# Nanobody design against an HTH hxlR-type domain-containing protein

Target sequence: MSKKCPIEYTISLISGKWKIMLIKELSKEPMRYGELLKEIPIISPKVLVQHLRELEKDKLIKREIFPEIPPRVEYSLSDKGRSLYNIFLELRKWGLAEDNEELVECNFCKKCQILL

Starting nanobody, numbered sequentially along the chain: QVQLVESGGGLVQAGGSLRLSCAASGFTFSDYEMAWFRRAPGKEREFVAAILWSDGRAYYADSVKGRFTISRDHAKNTVSLQMNSLRPEDTAVYYCAAVDYIPDPFLSEGNYDYWGQGTRVTVSA

Computed backbone of the complex, before any changes:
């Protein structure tokens, strides 16, 4: 196995259009699949499922199935997923320092500060 | 292409046992969440059992809990349904189903993308 830069490894876990948004939503509280679709209405159902699978494979989220009738499925951040908070704060800090008018106010970052 | 082929159906006396098997080609079962559904004559297709991709947890319909066991064999790339203490009410065509990931609702047949053609199980009184 080739050695990998720790920065490359970390970026590989959270890269892509949707993973940061999903981590942000799940930092608030455990959520069901339908609740995630409501919070991110522009994501397609298939793309959401694929990203949930990838995040669980990387151990950043947990999928819990509660033995109700019918069973209830909830998603939440793992401890590993929550430990990304300070990394996200530094990424936001760097981006804001660019003073780029094309950057959009990101409620995601404000909520990250609150929830971690 | 993904293909699912069920086998092991047949005629069995009440109280007997059968083992259904589902073989896959075109994908690896360890990358998918698997389920068994059944359709009795004149009824809608109903959930029987599922086995999860990530931790191998199994879930069962109340009507089969304690009697049926779902399992998978990574070496053979198969999923099985061991059916014990069979009742005439278990008479149905049994279907194997697969999906990348079970989101929510867990038991809906609409969540499964790939289906076998079914294997018939008849339980005589």
């Amino acid at each position: 196995m080739s050695k990998k830069c720790p920065i490359e490894y970390t970026i590989s876990l959270i890269s892509g259009k949707w993973k940061i948004m999903l981590i942000k939503e799940l930092s608030k509280e455990p959520m069901r699949y339908g609740e995630l679709l409501k919070e991110i209405p522009i994501i397609s159902p298939k793309v959401l499922v694929q990203h949930l699978r990838e995040l669980e494979k990387d151990k950043l989220i947990k999928r819990e199935i509660f033995p109700e009738i019918p069973p209830r499925v909830e998603y939440s951040l793992s401890d590993k997923g929550r430990s990304l908070y300070n990394i996200f704060l530094e990424l936001r800090k760097w981006g804001l320092a660019e003073d780029n008018e094309e950057l959009v106010e990101c409620n995601f970052c404000k909520k990250c500060q609150i929830l971690l | 292409q993904v293909q699912l082929v069920e086998s092991g159906g047949g005629l069995v006396q009440a109280g007997g046992s059968l083992r259904l098997s589902c073989a896959a080609s075109g994908f690896t079962f360890s990358d998918y969440e698997m389920a068994w559904f059944r359709r009795a004559p004149g009824k809608e297709r109903e959930f029987v059992a599922a086995i999860l991709w990530s931790d191998g947890r199994a879930y069962y319909a109340d009507s089969v809990k304690g009697r049926f066991t779902i399992s998978r064999d990574h070496a053979k790339n198969t999923v099985s349904l061991q059916m014990n203490s069979l009742r005439p009410e278990d008479t149905a065509v049994y279907y194997c189903a697969a999906v990348d990931y079970i989101p929510d609702p867990f038991l809906s047949e609409g969540n499964y993308d790939y289906w076998g053609q079914g294997t018939r199980v008849t339980v005589s009184a």

All structures and outcomes described here are computed predictions, not laboratory measurements.

## Design 1: L52→Q, W53→K, I102→V, D104→E

With L52→Q and W53→K in the binder's CDR2 and I102→V and D104→E in its CDR3, predicted affinity falls. Neither this design nor the starting nanobody can be placed reliably on the target, so contacts cannot explain the difference. The starting sequence remains the template, the best design so far, on which the next is built.

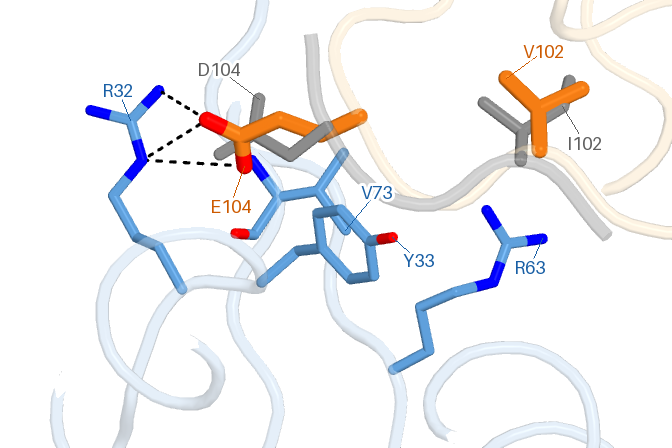
Binder D104→E and I102→V near target R32, Y33, R63 and V73, with old side chains gray, new ones orange and target residues blue. These views use one predicted model apiece and draw its polar contacts as dashes; the discussion ignores those that don't recur across predictions.

## Design 2: L52→H, F106→L, L107→R

Combining L52→H in CDR2 with F106→L and L107→R in CDR3 lowers predicted affinity. Two leucines become polar and an aromatic ring is removed, but the binding mode is still too uncertain to show which matters. The template stays.

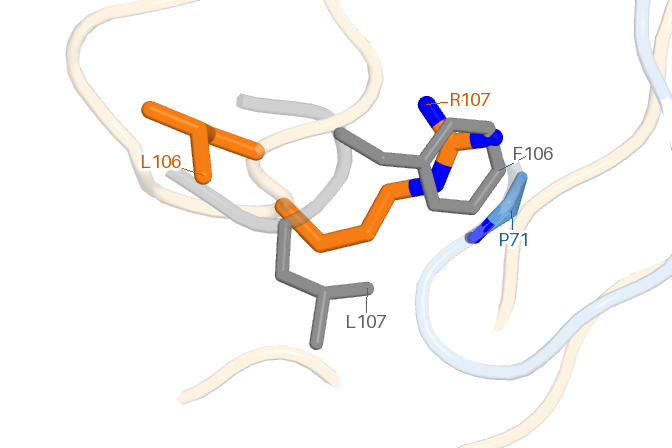
Binder F106→L and L107→R beside target P71.

## Design 3: D31→L

Predicted affinity falls with the single CDR1 replacement D31→L. Aspartate is preferred to the similarly sized hydrophobic residue and is retained, though no dependable pose shows why.

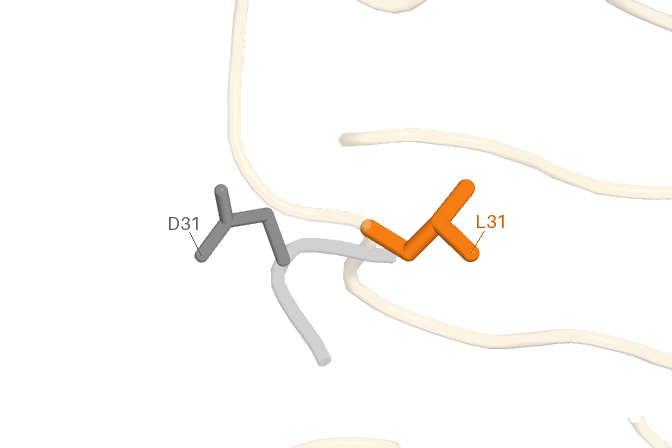
Binder D31→L, with no target residue near enough to draw.

## Design 4: D100→Y, Y101→E

D100→Y and Y101→E reverse the order of an acid and an aromatic residue in CDR3, and predicted affinity falls. The placement remains unresolved, leaving no structural explanation, and the pair is dropped.

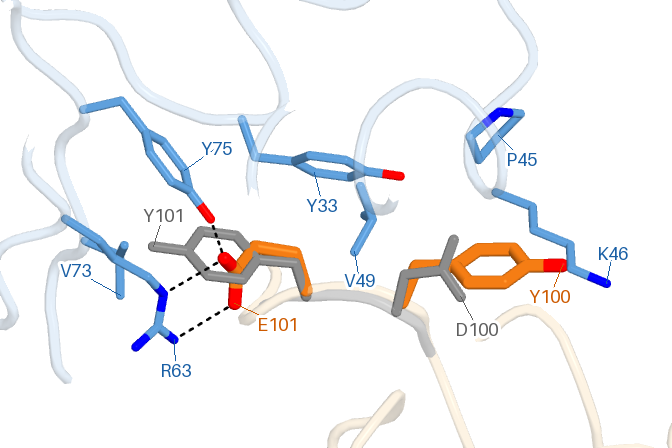
Binder D100→Y and Y101→E among target Y33, K46, V49, R63 and Y75.

## Design 5: L52→M, P103→G, L107→A

When L52→M in CDR2 accompanies P103→G and L107→A in CDR3, predicted affinity falls. Glycine in place of proline may loosen the loop, but there are no trustworthy contacts to test that idea. The template is unchanged.

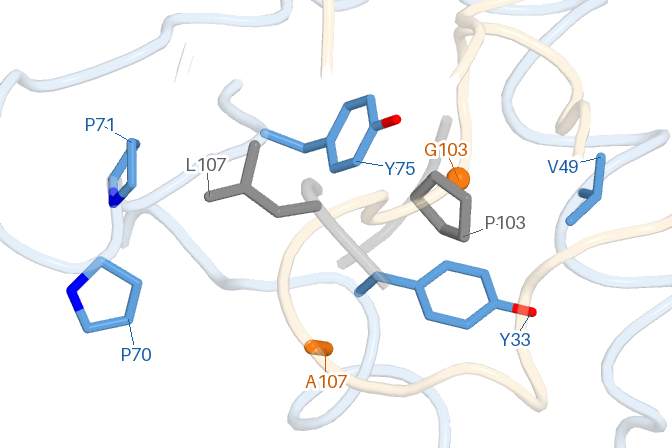
Binder P103→G and L107→A near target Y33, V49, P70, P71 and Y75.

## Design 6: Y101→V

On its own, Y101→V in CDR3 lowers predicted affinity. Valine lacks tyrosine's reach and hydroxyl group; without a settled pose, the loss cannot be tied to either. The starting nanobody is still the template.

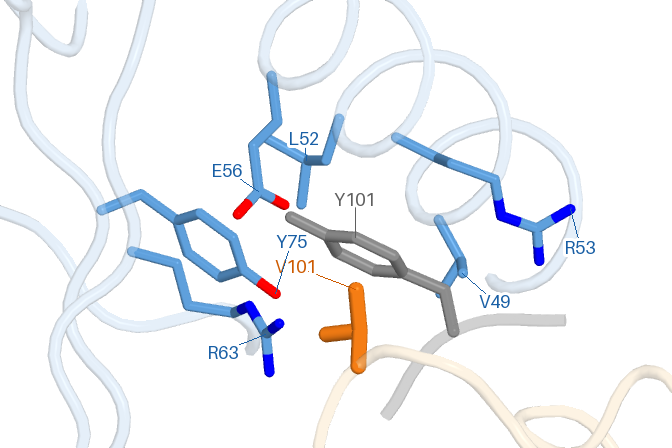
Binder Y101→V among target V49, L52, R53, E56, R63 and Y75.

## Design 7: P105→N

Predicted affinity rises with P105→N in CDR3. The nanobody now takes a credible pose, although N105 itself only grazes P70 in a target loop. So light a contact hardly explains the gain. More plausibly, removing proline's backbone constraint lets the rest of CDR3 fit the target. This design becomes the template.

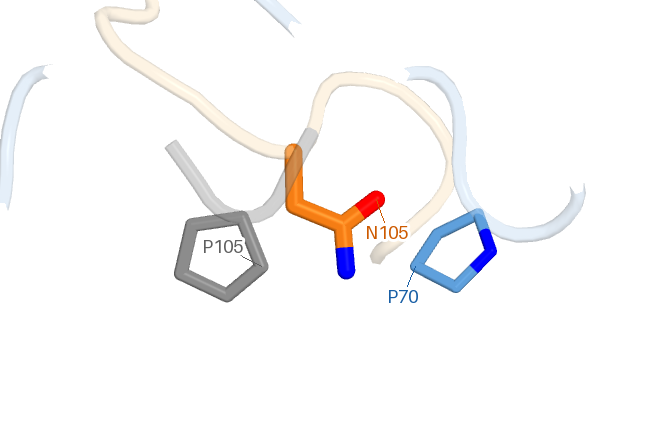
Binder P105→N beside target P70.

## Design 8: L52→Y, R57→W, Y59→M, N105→W

With L52→Y, R57→W and Y59→M in CDR2 and N105→W in CDR3, predicted affinity falls sharply. In the template, binder L52 rests against R63 and I65 on a target strand, and binder Y59 also covers I65. Binder R57 hydrogen-bonds to the backbone of target R63, despite the closeness of their positive charges.

The new design has no reliable pose. Three added aromatic side chains may crowd the interface, but no single replacement can be blamed, and none is kept.

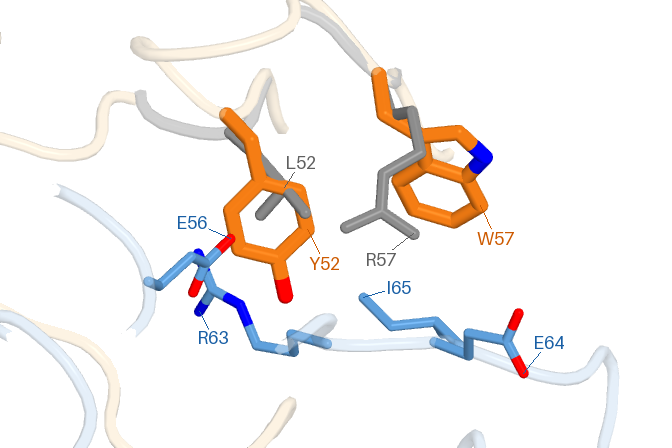
Binder R57→W and L52→Y near target E56, R63, E64 and I65.

## Design 9: D31→W, R57→Y, Y101→Q, P103→V

D31→W, R57→Y, Y101→Q and P103→V span all three CDRs and bring a large fall in predicted affinity. The template's Y101 nestles among target V49, L52, R53, R63 and Y75 and hydrogen-bonds to target E56. Binder P103 lies against target Y33 and V49, with a backbone hydrogen bond to Y75, while the backbone of binder D31 bonds to target R53.

Disturbing these sites together with binder R57 leaves the pose undefined, probably because too much of the interface changes at once. The template stands.

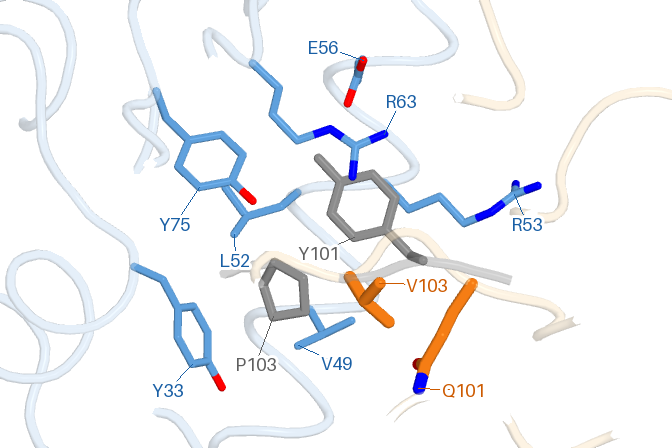
Binder Y101→Q and P103→V among target Y33, V49, R53, E56, R63 and Y75.

## Design 10: L52→M, R57→S, Y101→E, N111→D

Predicted affinity falls steeply when L52→M and R57→S in CDR2 join Y101→E and N111→D in CDR3. Binder N111 has no lasting contact to lose, but the other three positions all meet target R63 in the template. The design can no longer be placed with confidence. Losing the tyrosine ring without compensation is one possible cause, though it is not isolated. The set is discarded.

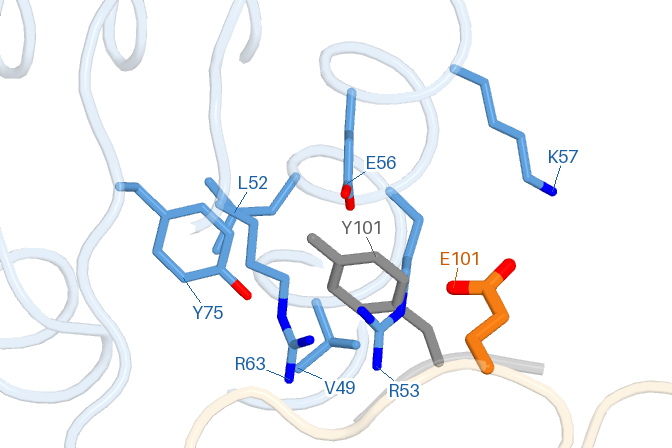
Binder Y101→E among target V49, R53, E56, K57, R63 and Y75.

## Design 11: L52→T

L52→T in CDR2 leaves predicted affinity about level. The shorter threonine only brushes target R63 and I65, where leucine sits snugly, but binder R57 also ceases to hold its charge close to R63. Weaker packing and reduced repulsion may cancel. The template keeps leucine.

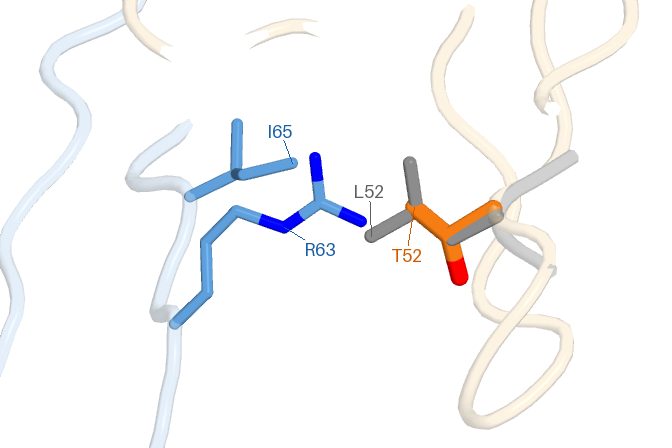
Binder L52→T beside target R63 and I65.

## Design 12: E33→D, L52→M

Pairing E33→D in CDR1 with L52→M in CDR2 raises predicted affinity. The shorter acid preserves the salt bridge to target R63, and methionine lies against target R63 and I65 much as leucine does. Meanwhile, binder R57 loses both its hydrogen bond to the R63 backbone and its close approach to that residue's charge.

Relief of repulsion with the packing intact could explain why this design gains where design 11 does not. Both replacements enter the template, their separate contributions unknown.

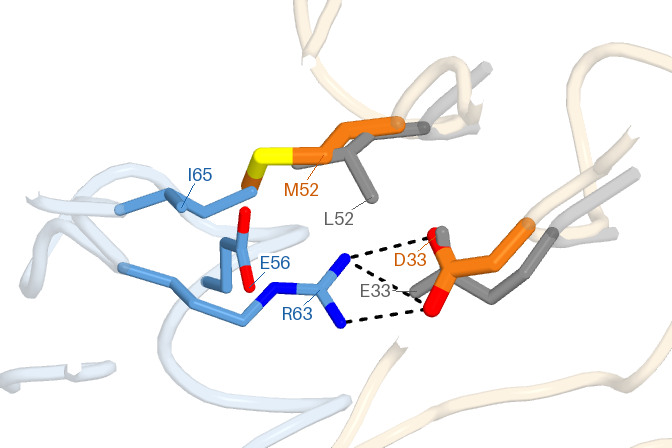
Binder L52→M and E33→D near target E56, R63 and I65.

## Design 13: F29→V, D100→W, L107→A

With F29→V in CDR1 and D100→W and L107→A in CDR3, predicted affinity rises. Binder W100 keeps the backbone hydrogen bond to R53 on a target helix and adds packing against it, a role well suited to a broad ring beside arginine. Binder position 29 makes no persistent contact either way, and A107 still meets target P71. Tryptophan is thus the likeliest contributor, but it is not tested alone. All three are carried forward.

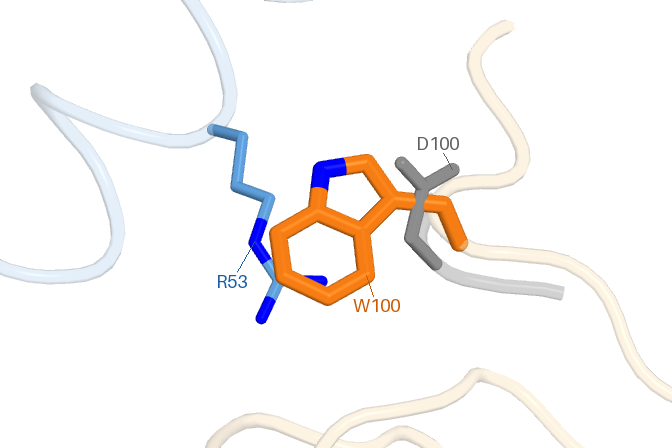
Binder D100→W beside target R53.

## Design 14: R57→S, W100→Y, P103→G, D104→E

A large fall in predicted affinity follows R57→S in CDR2 with W100→Y, P103→G and D104→E in CDR3. Binder S57 gives up only glancing contacts with target R63 and E64. Binder Y100 holds on to target R53 and even adds a hydrogen bond, and binder E104 still leans on target Y33.

The clearest loss is at binder G103, which keeps its backbone bond to target Y75 but has no side chain to cover Y33 and V49. That gap and a more flexible loop may account for the fall. The template is retained.

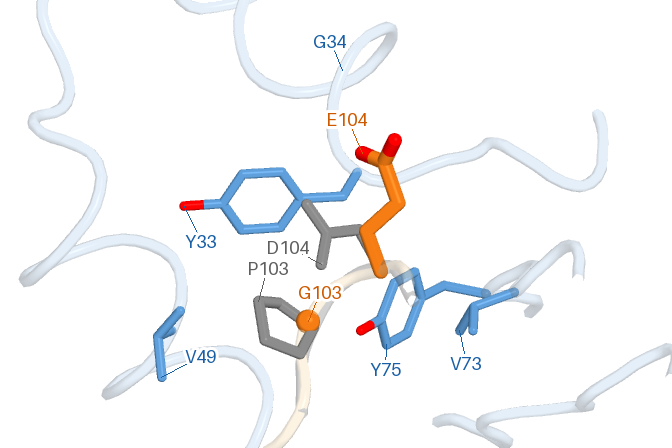
Binder P103→G and D104→E near target Y33, G34, V49, V73 and Y75.

## Design 15: W100→F, Y101→L

The CDR3 pair W100→F and Y101→L sends predicted affinity down sharply. Phenylalanine offers target R53 a smaller ring, and leucine cannot reproduce tyrosine's hydrogen bond to target E56. These are only candidate causes, since the new design has no dependable pose. Neither replacement is adopted.

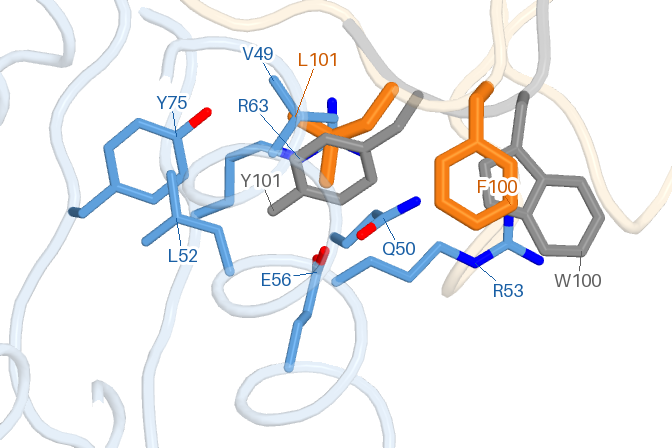
Binder Y101→L and W100→F among target V49, Q50, R53, E56, R63 and Y75.

## Design 16: Y101→W, P103→Y

Predicted affinity falls far below the template's with Y101→W and P103→Y in CDR3. Both original residues contact target V49 and Y75, so enlarging them together may overfill a shared space. The resulting pose is too uncertain to confirm this, and the template stays.

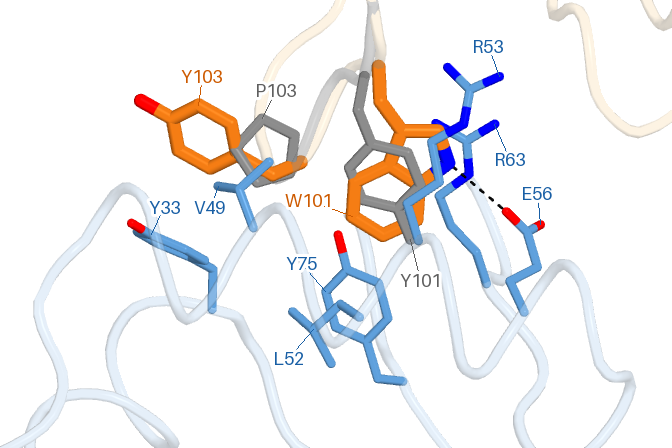
Binder Y101→W and P103→Y among target Y33, V49, R53, E56, R63 and Y75.

## Design 17: R57→S, Y101→E, P103→L, N111→E

When R57→S in CDR2 is combined with Y101→E, P103→L and N111→E in CDR3, predicted affinity rises. Binder E101 trades tyrosine's broad contacts for a salt bridge and packing with target R63 and a hydrogen bond to target Y75, at the price of lying near the negative charge of target E56. Binder L103 covers target Y33 and V49, though without the backbone bond to Y75. Binder S57 and E111 make no sustained contact.

Other binder residues adjust. D104 gains a salt bridge to target R32 and a backbone-to-backbone hydrogen bond with target V73, and F106 reaches target P67. In CDR2, M52 lets go of target R63, and S54 of target E56.

Y101→E also appears in designs 4 and 10, where predicted affinity falls. Its value therefore seems to depend on its surroundings, perhaps on binder W100 and L103 supplying packing on either side. All four replacements join the template.

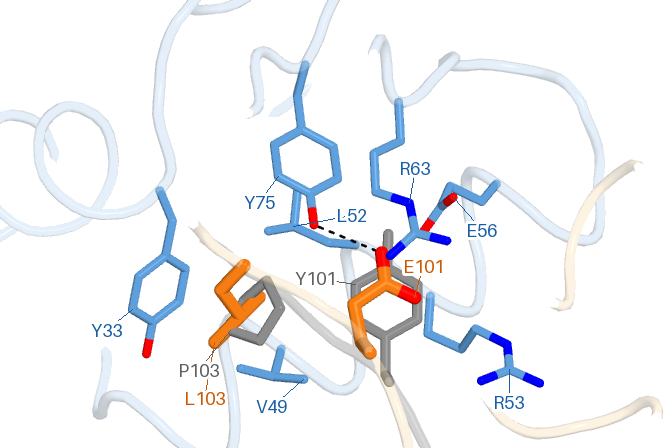
Binder Y101→E and P103→L among target Y33, V49, R53, E56, R63 and Y75.

## Design 18: W100→F, E101→L, D104→E, E111→D

With W100→F, E101→L, D104→E and E111→D, all in CDR3, predicted affinity falls steeply. Binder F100 preserves the contacts with target R53, and D111 remains unengaged. Binder L101 touches target V49, R53 and R63 but cannot form the salt bridge to R63 or the hydrogen bond to Y75. Binder E104 loses the bonds to target R32 and V73, merely skimming Y33, P71, R72 and V73, and binder Y59 leaves target P67.

A new salt bridge from binder D31 to target R53 and a restored hydrogen bond from binder S54 to target E56 do not compensate. The polar losses at binder positions 101 and 104 are the most plausible cause, and the template is unchanged.

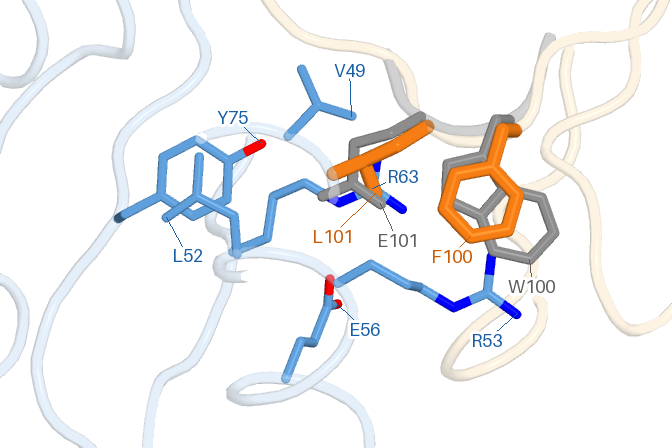
Binder E101→L and W100→F among target V49, L52, R53, E56, R63 and Y75.

## Accumulated replacements: F29→V, E33→D, L52→M, R57→S, D100→W, Y101→E, P103→L, P105→N, L107→A, N111→E

Design 17 is the best overall. Its predicted affinity is far above that of the starting nanobody, and its interface is modelled with moderate confidence.

Final sequence: QVQLVESGGGLVQAGGSLRLSCAASGFTVSDYDMAWFRRAPGKEREFVAAIMWSDGSAYYADSVKGRFTISRDHAKNTVSLQMNSLRPEDTAVYYCAAVWEILDNFASEGEYDYWGQGTRVTVSA

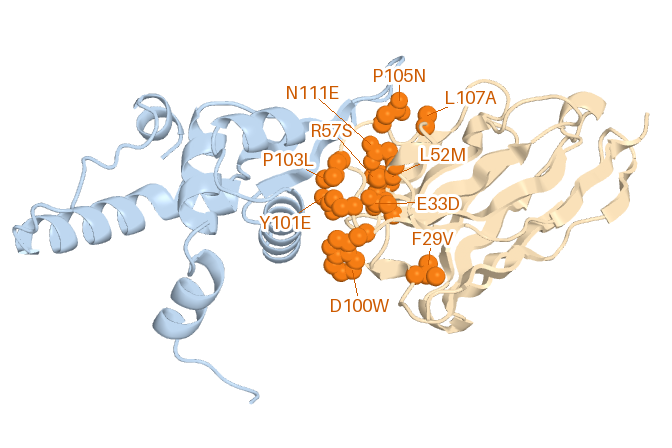
The whole final complex, with the target pale blue, the binder pale orange and side chains that differ from the start as orange spheres.

## What this target wants from a binder

The predictions favor acids facing the target's arginines: binder D33 and E101 at target R63, and binder D104 at target R32, with its backbone paired to target V73. Backbone hydrogen bonds from binder D31 and W100 to target R53, and from binder I102 to target R63, support this arrangement.

Around these polar contacts, they favor hydrophobic cover. Binder W53 and W100 lie along the target helix at R53, and binder L103 covers target Y33 and V49. Binder M52, Y59 and F106 gather on target I65, with the two rings extending to P67. Beside target P71, binder position 105 is better as asparagine than proline, the only gain traced to a single replacement, and alanine suffices at 107.

The cautions come mostly from combined replacements and are less certain. In the binder, the predictions disfavor aromatic residues at 57, valine or leucine at 101, glycine at 103, large rings at both 101 and 103, and lengthening D104 to glutamate. Position 101 is best served by a side chain that can reach a polar partner: tyrosine, or glutamate in the company of W100, L103 and the rest of the final loop.